A nanobody against a Pseudomonadota carbonic anhydrase

Our target is a carbonic anhydrase from Pseudomonadota: MKFTRYLALAGSLCAALAYAAPPSDAPHWSYHGDSGPAHWGELSSTNAACRDGKAQSPIDLHPASAMHKHGREFTIHYRPASFTAVNNGHTIQASAIDTSNVLDLRSNTYTLKQFHFHTPSEHEINGAHYPMELHLVHQDSHGSLTVLGVFIKEGKANAALARLFDHLPVEGASMPPVTIDPDALLPRERRALIYSGSLTTPPCTEQVNWIMLEQPIELSKAQIDVFRRLFPDDHRDVNPLNNREVDEE

Our starting binder is this nanobody, numbered sequentially rather than by an antibody scheme: QVQLQESGGGLVQAGGSLRLSCTTSGFTFRLFTLSWFRQAPGEEREFVGAIDWVDGKTYYADSVKGRFTISRDNAKNTFYLQMNSLKTEDTAVYYCAALGLPPGPDAAGFAEFYWGQGTQVTVSS

Predicted complex (target, then binder):
Amino acid sequence: MKFTRYLALAGSLCAALAYAAPPSDAPHWSYHGDSGPAHWGELSSTNAACRDGKAQSPIDLHPASAMHKHGREFTIHYRPASFTAVNNGHTIQASAIDTSNVLDLRSNTYTLKQFHFHTPSEHEINGAHYPMELHLVHQDSHGSLTVLGVFIKEGKANAALARLFDHLPVEGASMPPVTIDPDALLPRERRALIYSGSLTTPPCTEQVNWIMLEQPIELSKAQIDVFRRLFPDDHRDVNPLNNREVDEE
Amino acid sequence: QVQLQESGGGLVQAGGSLRLSCTTSGFTFRLFTLSWFRQAPGEEREFVGAIDWVDGKTYYADSVKGRFTISRDNAKNTFYLQMNSLKTEDTAVYYCAALGLPPGPDAAGFAEFYWGQGTQVTVSS
């Protein structure tokens, strides 16, 4: 019969003595200081693309240098839907309750998941910022992302955003659902600059389809100012284009 | 993994009461809102009520105001929908939902909706 002895295993205890550290409390990112955009890649191993990614967003867009196309690869199918808005500490995000709003791009269908804002704009046009930028984030059945970006300039009040912007929630708070027509957040002209980029926030995940509508929409000074009071600066600086193509459609 | 599970649905006569429960697990994320929604056959999903996590304020759709009450028990990771004076038009699948940040260090700062599977409420005349 085989005799099993427990040999005195002096076990490697050293790593275990740091001992049951609580699950990672990785530092939260911000737009300023030691947790700001220059440091995002250092805050967590999951943010490595923020430092090392070669296809990052935003970029400085140059329409005159874009590859001009004679077709349009995307179609927007929006109608009024309910959204729940939150202040997540980085922006105001309106999360879609249903799946009724979609964008088709190159034979794939992407469902609108949420839209949110940045101040000033994240993308630049010929080195200049707009006062704000709207991102409408879409996802396909495989988890791939397409972001529709809209520049915002000062002008007429946007009626579709009035209920949201009249009472923006404070950090950590939310609103009851509101009906918003996301088509009312788009310019009539659909000419766009299209490129492959990333999330503009950690984890800075690449392989995001960007569709930047060239014509801005208008918000009133009052609407812009209420957002700016909460978020005076919640934008990432532009990144190198590198070898990426920007198509104009 | 964040999960939500509804219970307490069933058949009840008009004028009756039911209490729905929603148990959450994976409650390590930053929560903004706990909500009840309902969906009748052939209809869009309808907001019923919510509780704001930060200030505990409750909100109700006009169709249920005064009849339905939301409460929570944080020690049990459970929130409730007390439904009184039920009407046949309250017949639906009831869903609980949470709006919150994904857990862990790789949260992208985007809040997401997490949905339960739903529980059937049928109000007979």

Every structure and binding effect here is inferred by computation, and none is measured.

We begin with p.Leu99Ser + p.Pro105Glu, both in CDR3, and predicted binding is greatly impaired. In the starting design, Leu99 rests against the target's Thr84 and Val86, while Pro105 only grazes the surface. The variant cannot be placed reliably on the target. Losing a hydrophobic contact is a plausible cause, but we cannot separate the two replacements. The starting design remains the incumbent, the best so far, on which we build.

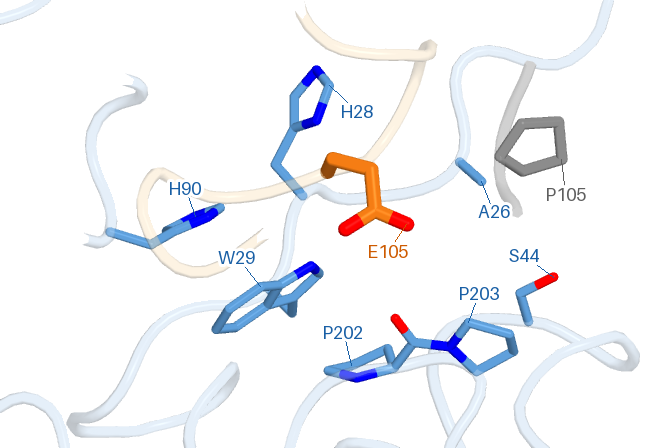
Here p.Pro105Glu is laid onto the earlier pose, with the old side chain gray, the new one orange and target residues, including Ala26 and Ser44, blue. The close-ups each come from a single predicted structure, whose polar contacts are dashed; the description keeps to bonds found in a majority of the models.

There is reason to expect that the next step, p.Tyr59His + p.Ala107Leu, leaves binding about the same. Histidine lies against target Pro176 as tyrosine does, so one ring may substitute for another. Leu107 just reaches target Gln139 and Leu145 in a shifted pose, and binder Asp52 loses its hydrogen bond to the backbone of target Ser174. We keep neither replacement.

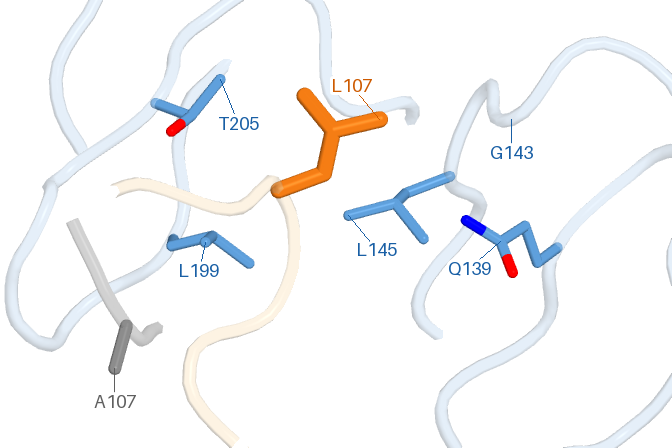
The p.Ala107Leu site appears with target Gln139, Leu145 and Leu199, the old binder laid onto the new pose.

With p.Phe110Ala, the modelled interface is likely worse than the incumbent's. The binder's Phe110 sits against target Gln114, His116 and Leu199, whereas alanine only brushes target Asn88 and Gln93. This replacement comes alone, so we can reasonably infer that the site needs bulk that a methyl group cannot supply.

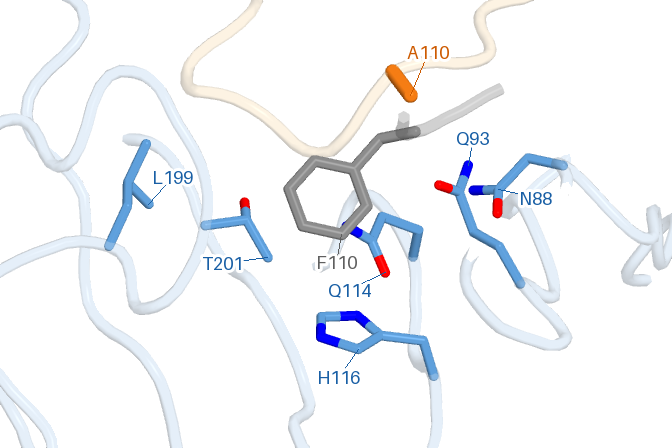
We see p.Phe110Ala among target Asn88, Gln93, Gln114, His116 and Leu199.

Under p.Leu34Val, in CDR1, predicted binding is roughly preserved. The pose moves, but neither side chain makes lasting contact with the target, which may be why a smaller hydrophobic residue is tolerated. The incumbent stays.

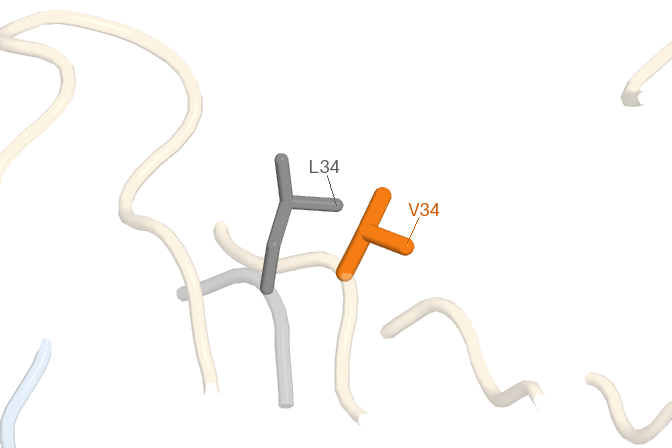
This is p.Leu34Val, with no target residue near enough to draw.

We can expect p.Asp52Asn + p.Phe113Ser to make binding much weaker. In the incumbent, Asp52 of CDR2 hydrogen bonds to target Ser174, and Phe113 of CDR3 covers target Thr84, Ser95, Ala96 and Ile97. The variant has no dependable pose, and we drop it. Serine probably cannot cover that stretch of strand, though the change at binder position 52 may contribute.

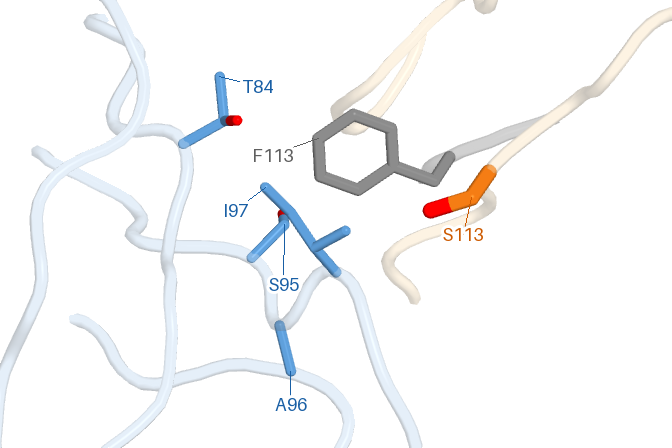
The replacement p.Phe113Ser is shown beside target Thr84, Ser95, Ala96 and Ile97.

For p.Arg30Ser + p.Pro105Ala, the predicted interface is far worse than the incumbent's. Arg30, in CDR1, forms a salt bridge with target Glu171, which serine cannot do, while binder Pro105 hardly meets the target. That makes the lost charge a natural suspect, but removing a proline can also loosen a loop, and there is no trustworthy pose to consult. Both are discarded.

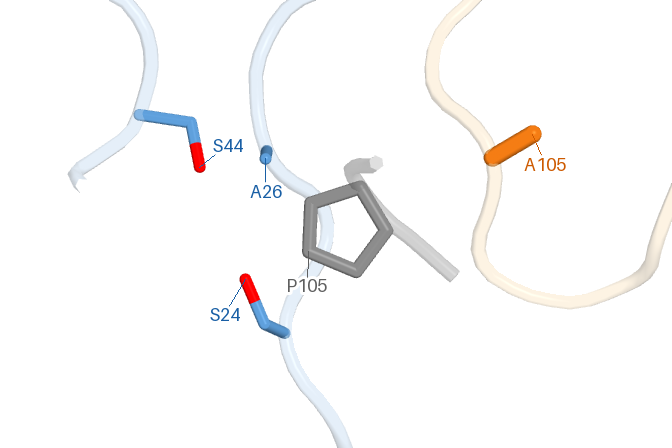
Here p.Pro105Ala is laid onto the earlier pose near target Ser24, Ala26 and Ser44.

Under p.Thr33Asn, also in CDR1, predicted binding is improved. Both threonine and asparagine hydrogen bond to target Ser174, so the contacts alone do not explain the gain. The pose shifts, and perhaps the longer amide makes that bond with better geometry. We carry Asn33 forward in a new incumbent.

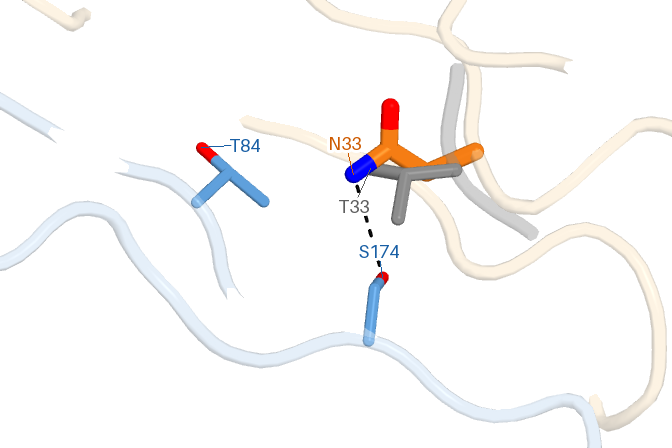
We see p.Thr33Asn with target Thr84 and Ser174.

There is reason to expect that p.Tyr59Glu + p.Pro105Trp makes binding weaker. Glu59 still meets target Pro176, but puts a charge against a nonpolar ring. Binder position 105 trades target Thr46 for Pro23, and binder Asp52 loses one hydrogen bond to target Ser174 as the pose moves. Either replacement could be responsible, and neither stays.

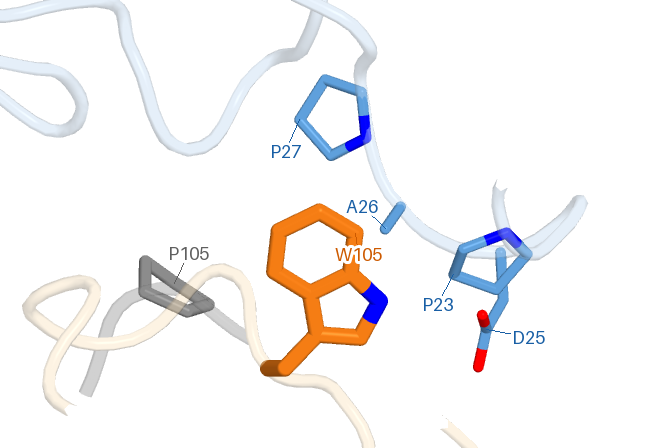
The p.Pro105Trp site appears with target Pro23, Asp25, Ala26 and Pro27, the old binder laid onto the new pose.

With p.Asp52Ser + p.Asp106Ala, the modelled interface is likely better than the incumbent's. Ser52 keeps only the hydrogen bond to the backbone of target Ser174, and position 106 has no stable contact before or after. In the adjusted pose, binder Phe47 gains target Pro176, binder Val54 gains target Ala173, and binder Glu44 no longer sits near the like charge of target Asp98. Added packing and less repulsion may explain the result. The pair goes forward together.

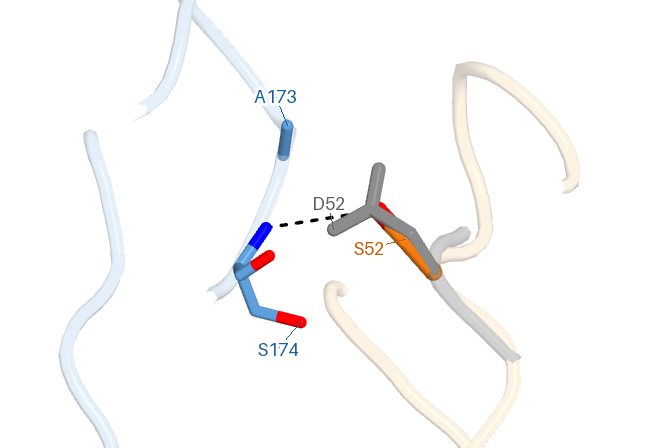
Here is p.Asp52Ser by target Ala173 and Ser174, with the old binder laid onto the new pose.

Under p.Tyr59Asn + p.Phe113Glu, predicted binding is severely impaired. Two aromatic rings disappear, one from target Pro176 and one from the patch around target Ile97, and no convincing pose emerges. Burying a carboxylate beside isoleucine would probably be costly, although this step does not isolate that effect. We keep the incumbent.

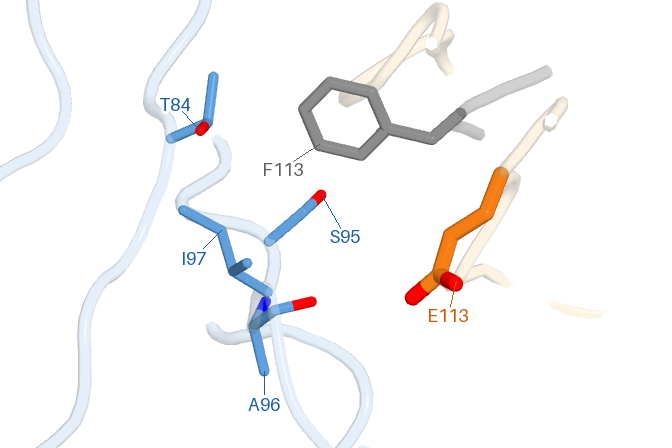
The replacement p.Phe113Glu is drawn with target Thr84, Ser95, Ala96 and Ile97.

We can expect p.Phe32Leu, in CDR1, to weaken binding. Phenylalanine spans target Val86, Asn88 and Gly172, while leucine misses Asn88. Binder Leu101 picks up that contact, but binder Phe110 loses target Val137, and the backbone of binder Ala111 loses its hydrogen bond to target Ser95. The broad ring seems to help seat the neighboring loop as well, and Phe32 stays.

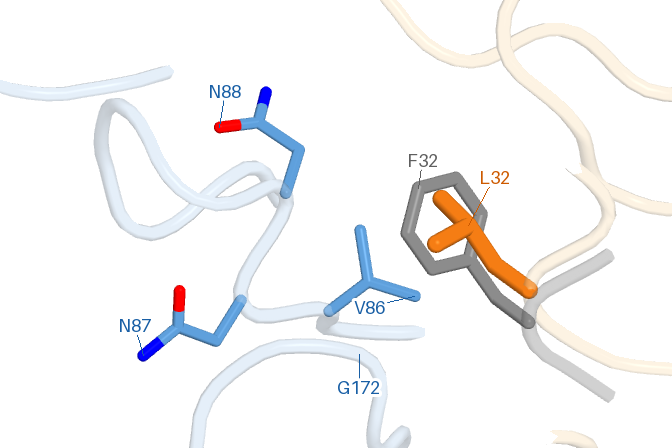
We see p.Phe32Leu with target Val86, Asn87, Asn88 and Gly172.

For p.Phe29Leu + p.Leu99Phe, the computed interface is far worse than the incumbent's. Position 29 has no lasting target contact either way. Phe99 keeps target Thr84 and Val86 and adds Ser95, yet the binder shifts, losing Arg30's salt bridge along with Asn33's packing and Ser52's hydrogen bond at target Ser174. The larger ring may push the binder out of register, or Leu29 may reshape CDR1 from within. We take neither.

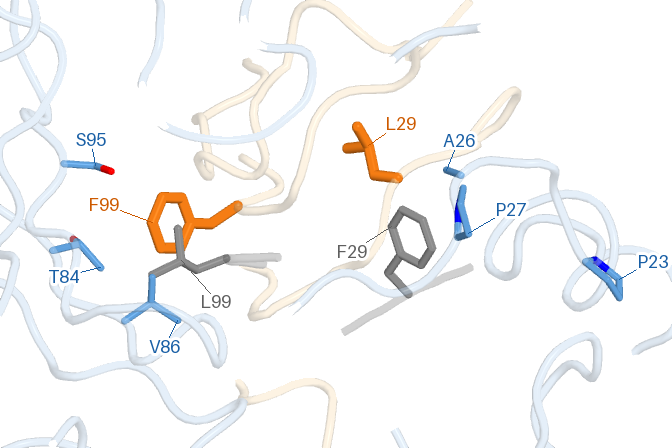
Both p.Phe29Leu and p.Leu99Phe are shown, with target residues including Thr84, Val86 and Ser95.

Under p.Arg30His + p.Val54Leu, predicted binding is greatly impaired. His30 does not hold target Glu171. Leu54 gains a backbone hydrogen bond with target Gly172 but gives up Ala173. Meanwhile binder Phe32 loses its packing, and binder Glu44 is again near target Asp98. Both steps that remove Arg30 fare badly, which suggests that the salt bridge matters, though neither tests it alone. The incumbent stands.

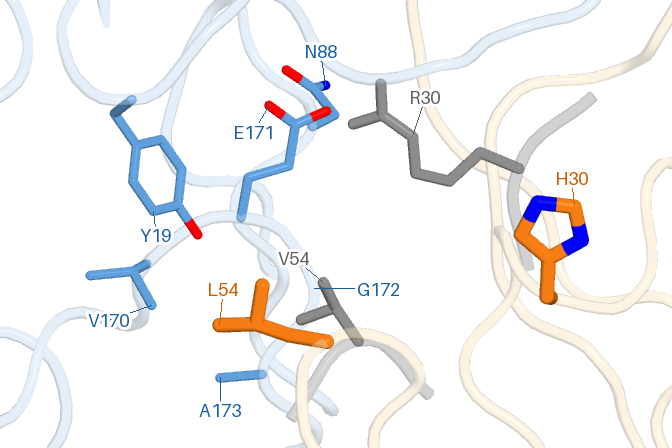
Here p.Arg30His and p.Val54Leu appear with target Asn88, Glu171, Gly172 and Ala173.

There is reason to expect that p.Ala107Leu + p.Phe113Trp makes binding stronger. Leu107 settles against target Leu145, where alanine has no steady partner. Trp113 stays on target Thr84 and Ile97 and hydrogen bonds to the backbone of Ala96, something a phenyl ring cannot do. Binder Leu99 now meets target Ser95. These gains apparently outweigh losses elsewhere, including binder Ala111's hydrogen bond to that serine. We cannot divide the credit, and both replacements enter the incumbent.

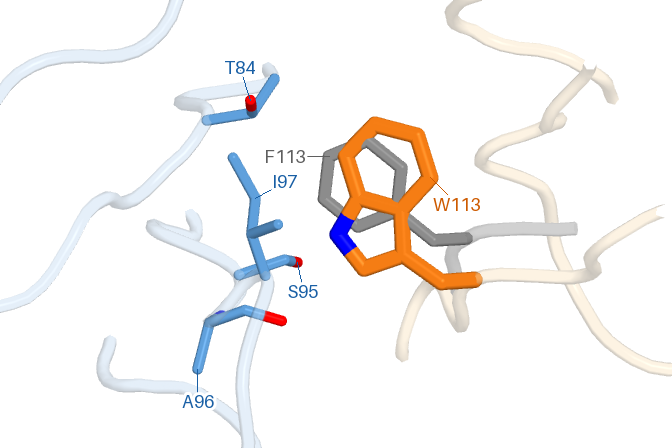
The replacement p.Phe113Trp is shown against target Thr84, Ser95, Ala96 and Ile97.

With p.Tyr59Gln, in CDR2, the modelled interface is likely worse than the incumbent's. Glutamine still touches target Pro176, so the partner is unchanged although the pose shifts. A flat ring probably suits proline better than a flexible polar chain, which fits the paired steps with histidine, glutamate and asparagine here. Tyr59 stays.

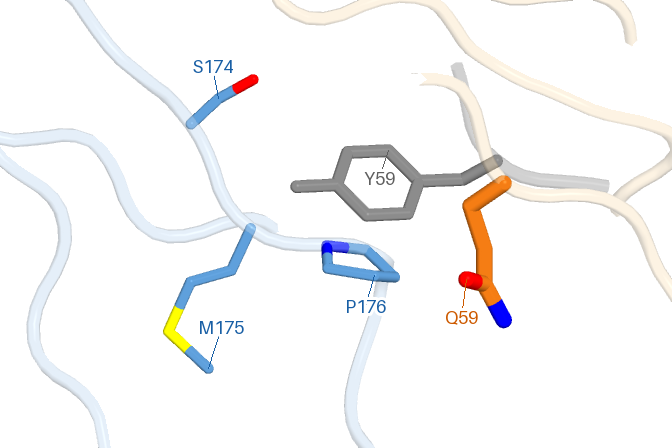
We see p.Tyr59Gln beside target Ser174, Met175 and Pro176.

Under p.Ala108Pro + p.Trp113Phe, predicted binding is impaired. Position 108 only skims target Pro202 and Pro203 either way. Phe113 gives up the hydrogen bond to target Ala96, and binder Phe32 loses a backbone hydrogen bond to target Ser174, although binder Ala111 regains its bond to target Ser95. The result fits a useful role for tryptophan, but proline could also strain the loop. Neither replacement is kept.

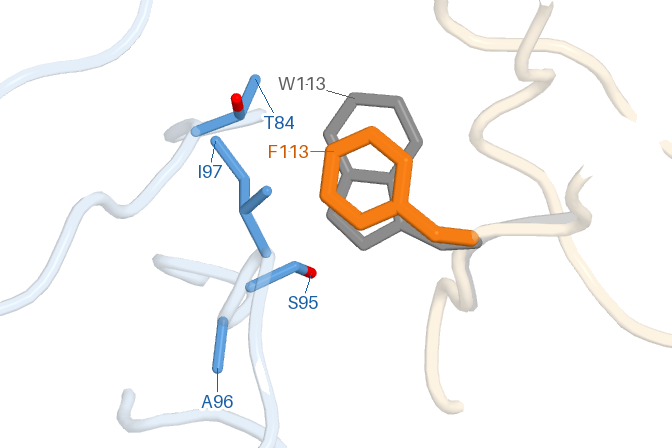
Here p.Trp113Phe is drawn with target Thr84, Ser95, Ala96 and Ile97.

The best design overall therefore carries p.Thr33Asn + p.Asp52Ser + p.Asp106Ala + p.Ala107Leu + p.Phe113Trp. It is predicted to bind far better than the start, with a confidently modelled interface.

Its sequence is: QVQLQESGGGLVQAGGSLRLSCTTSGFTFRLFNLSWFRQAPGEEREFVGAISWVDGKTYYADSVKGRFTISRDNAKNTFYLQMNSLKTEDTAVYYCAALGLPPGPALAGFAEWYWGQGTQVTVSS

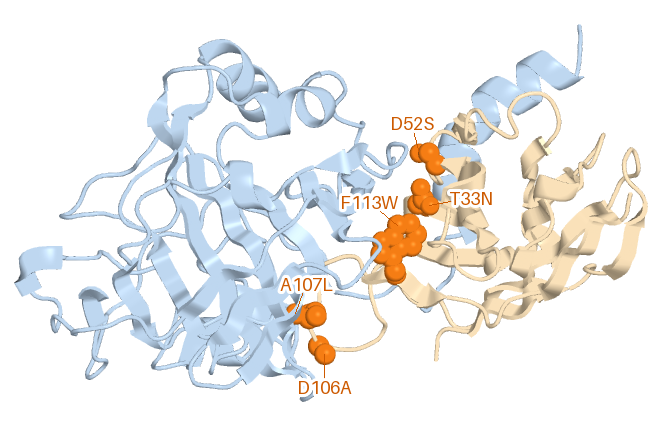
The whole final complex shows the target in pale blue, the binder in pale orange and the side chains that differ from the start as orange spheres.

So what does this target want from a binder? Along its strands, the predictions favor large hydrophobic side chains from CDR3: Phe110 against target Gln93, Gln114 and His116, and Trp113 over target Thr84 and Ile97, with a hydrogen bond to Ala96. They are accompanied by binder Leu99 on target Val86 and binder Leu107 on target Leu145, while the framework's Phe37 and Trp115 also cover target Ile97.

Along the target loop from Glu171 to Pro177, the predictions favor a positive Arg30, aromatic rings at binder positions 32 and 59, and neutral hydrogen bonding partners for target Ser174, namely Asn33 and Ser52, the latter tested only together with Ala106.

Single replacements argue against shrinking the binder's Phe32 or Phe110, or exchanging Tyr59 for a flexible polar chain. Paired replacements argue, less specifically, against removing Arg30, putting serine or phenylalanine at position 99, or making position 113 small or acidic. Above all, the predictions favor added packing that leaves the binder's hold on target Glu171 and Ser174 intact.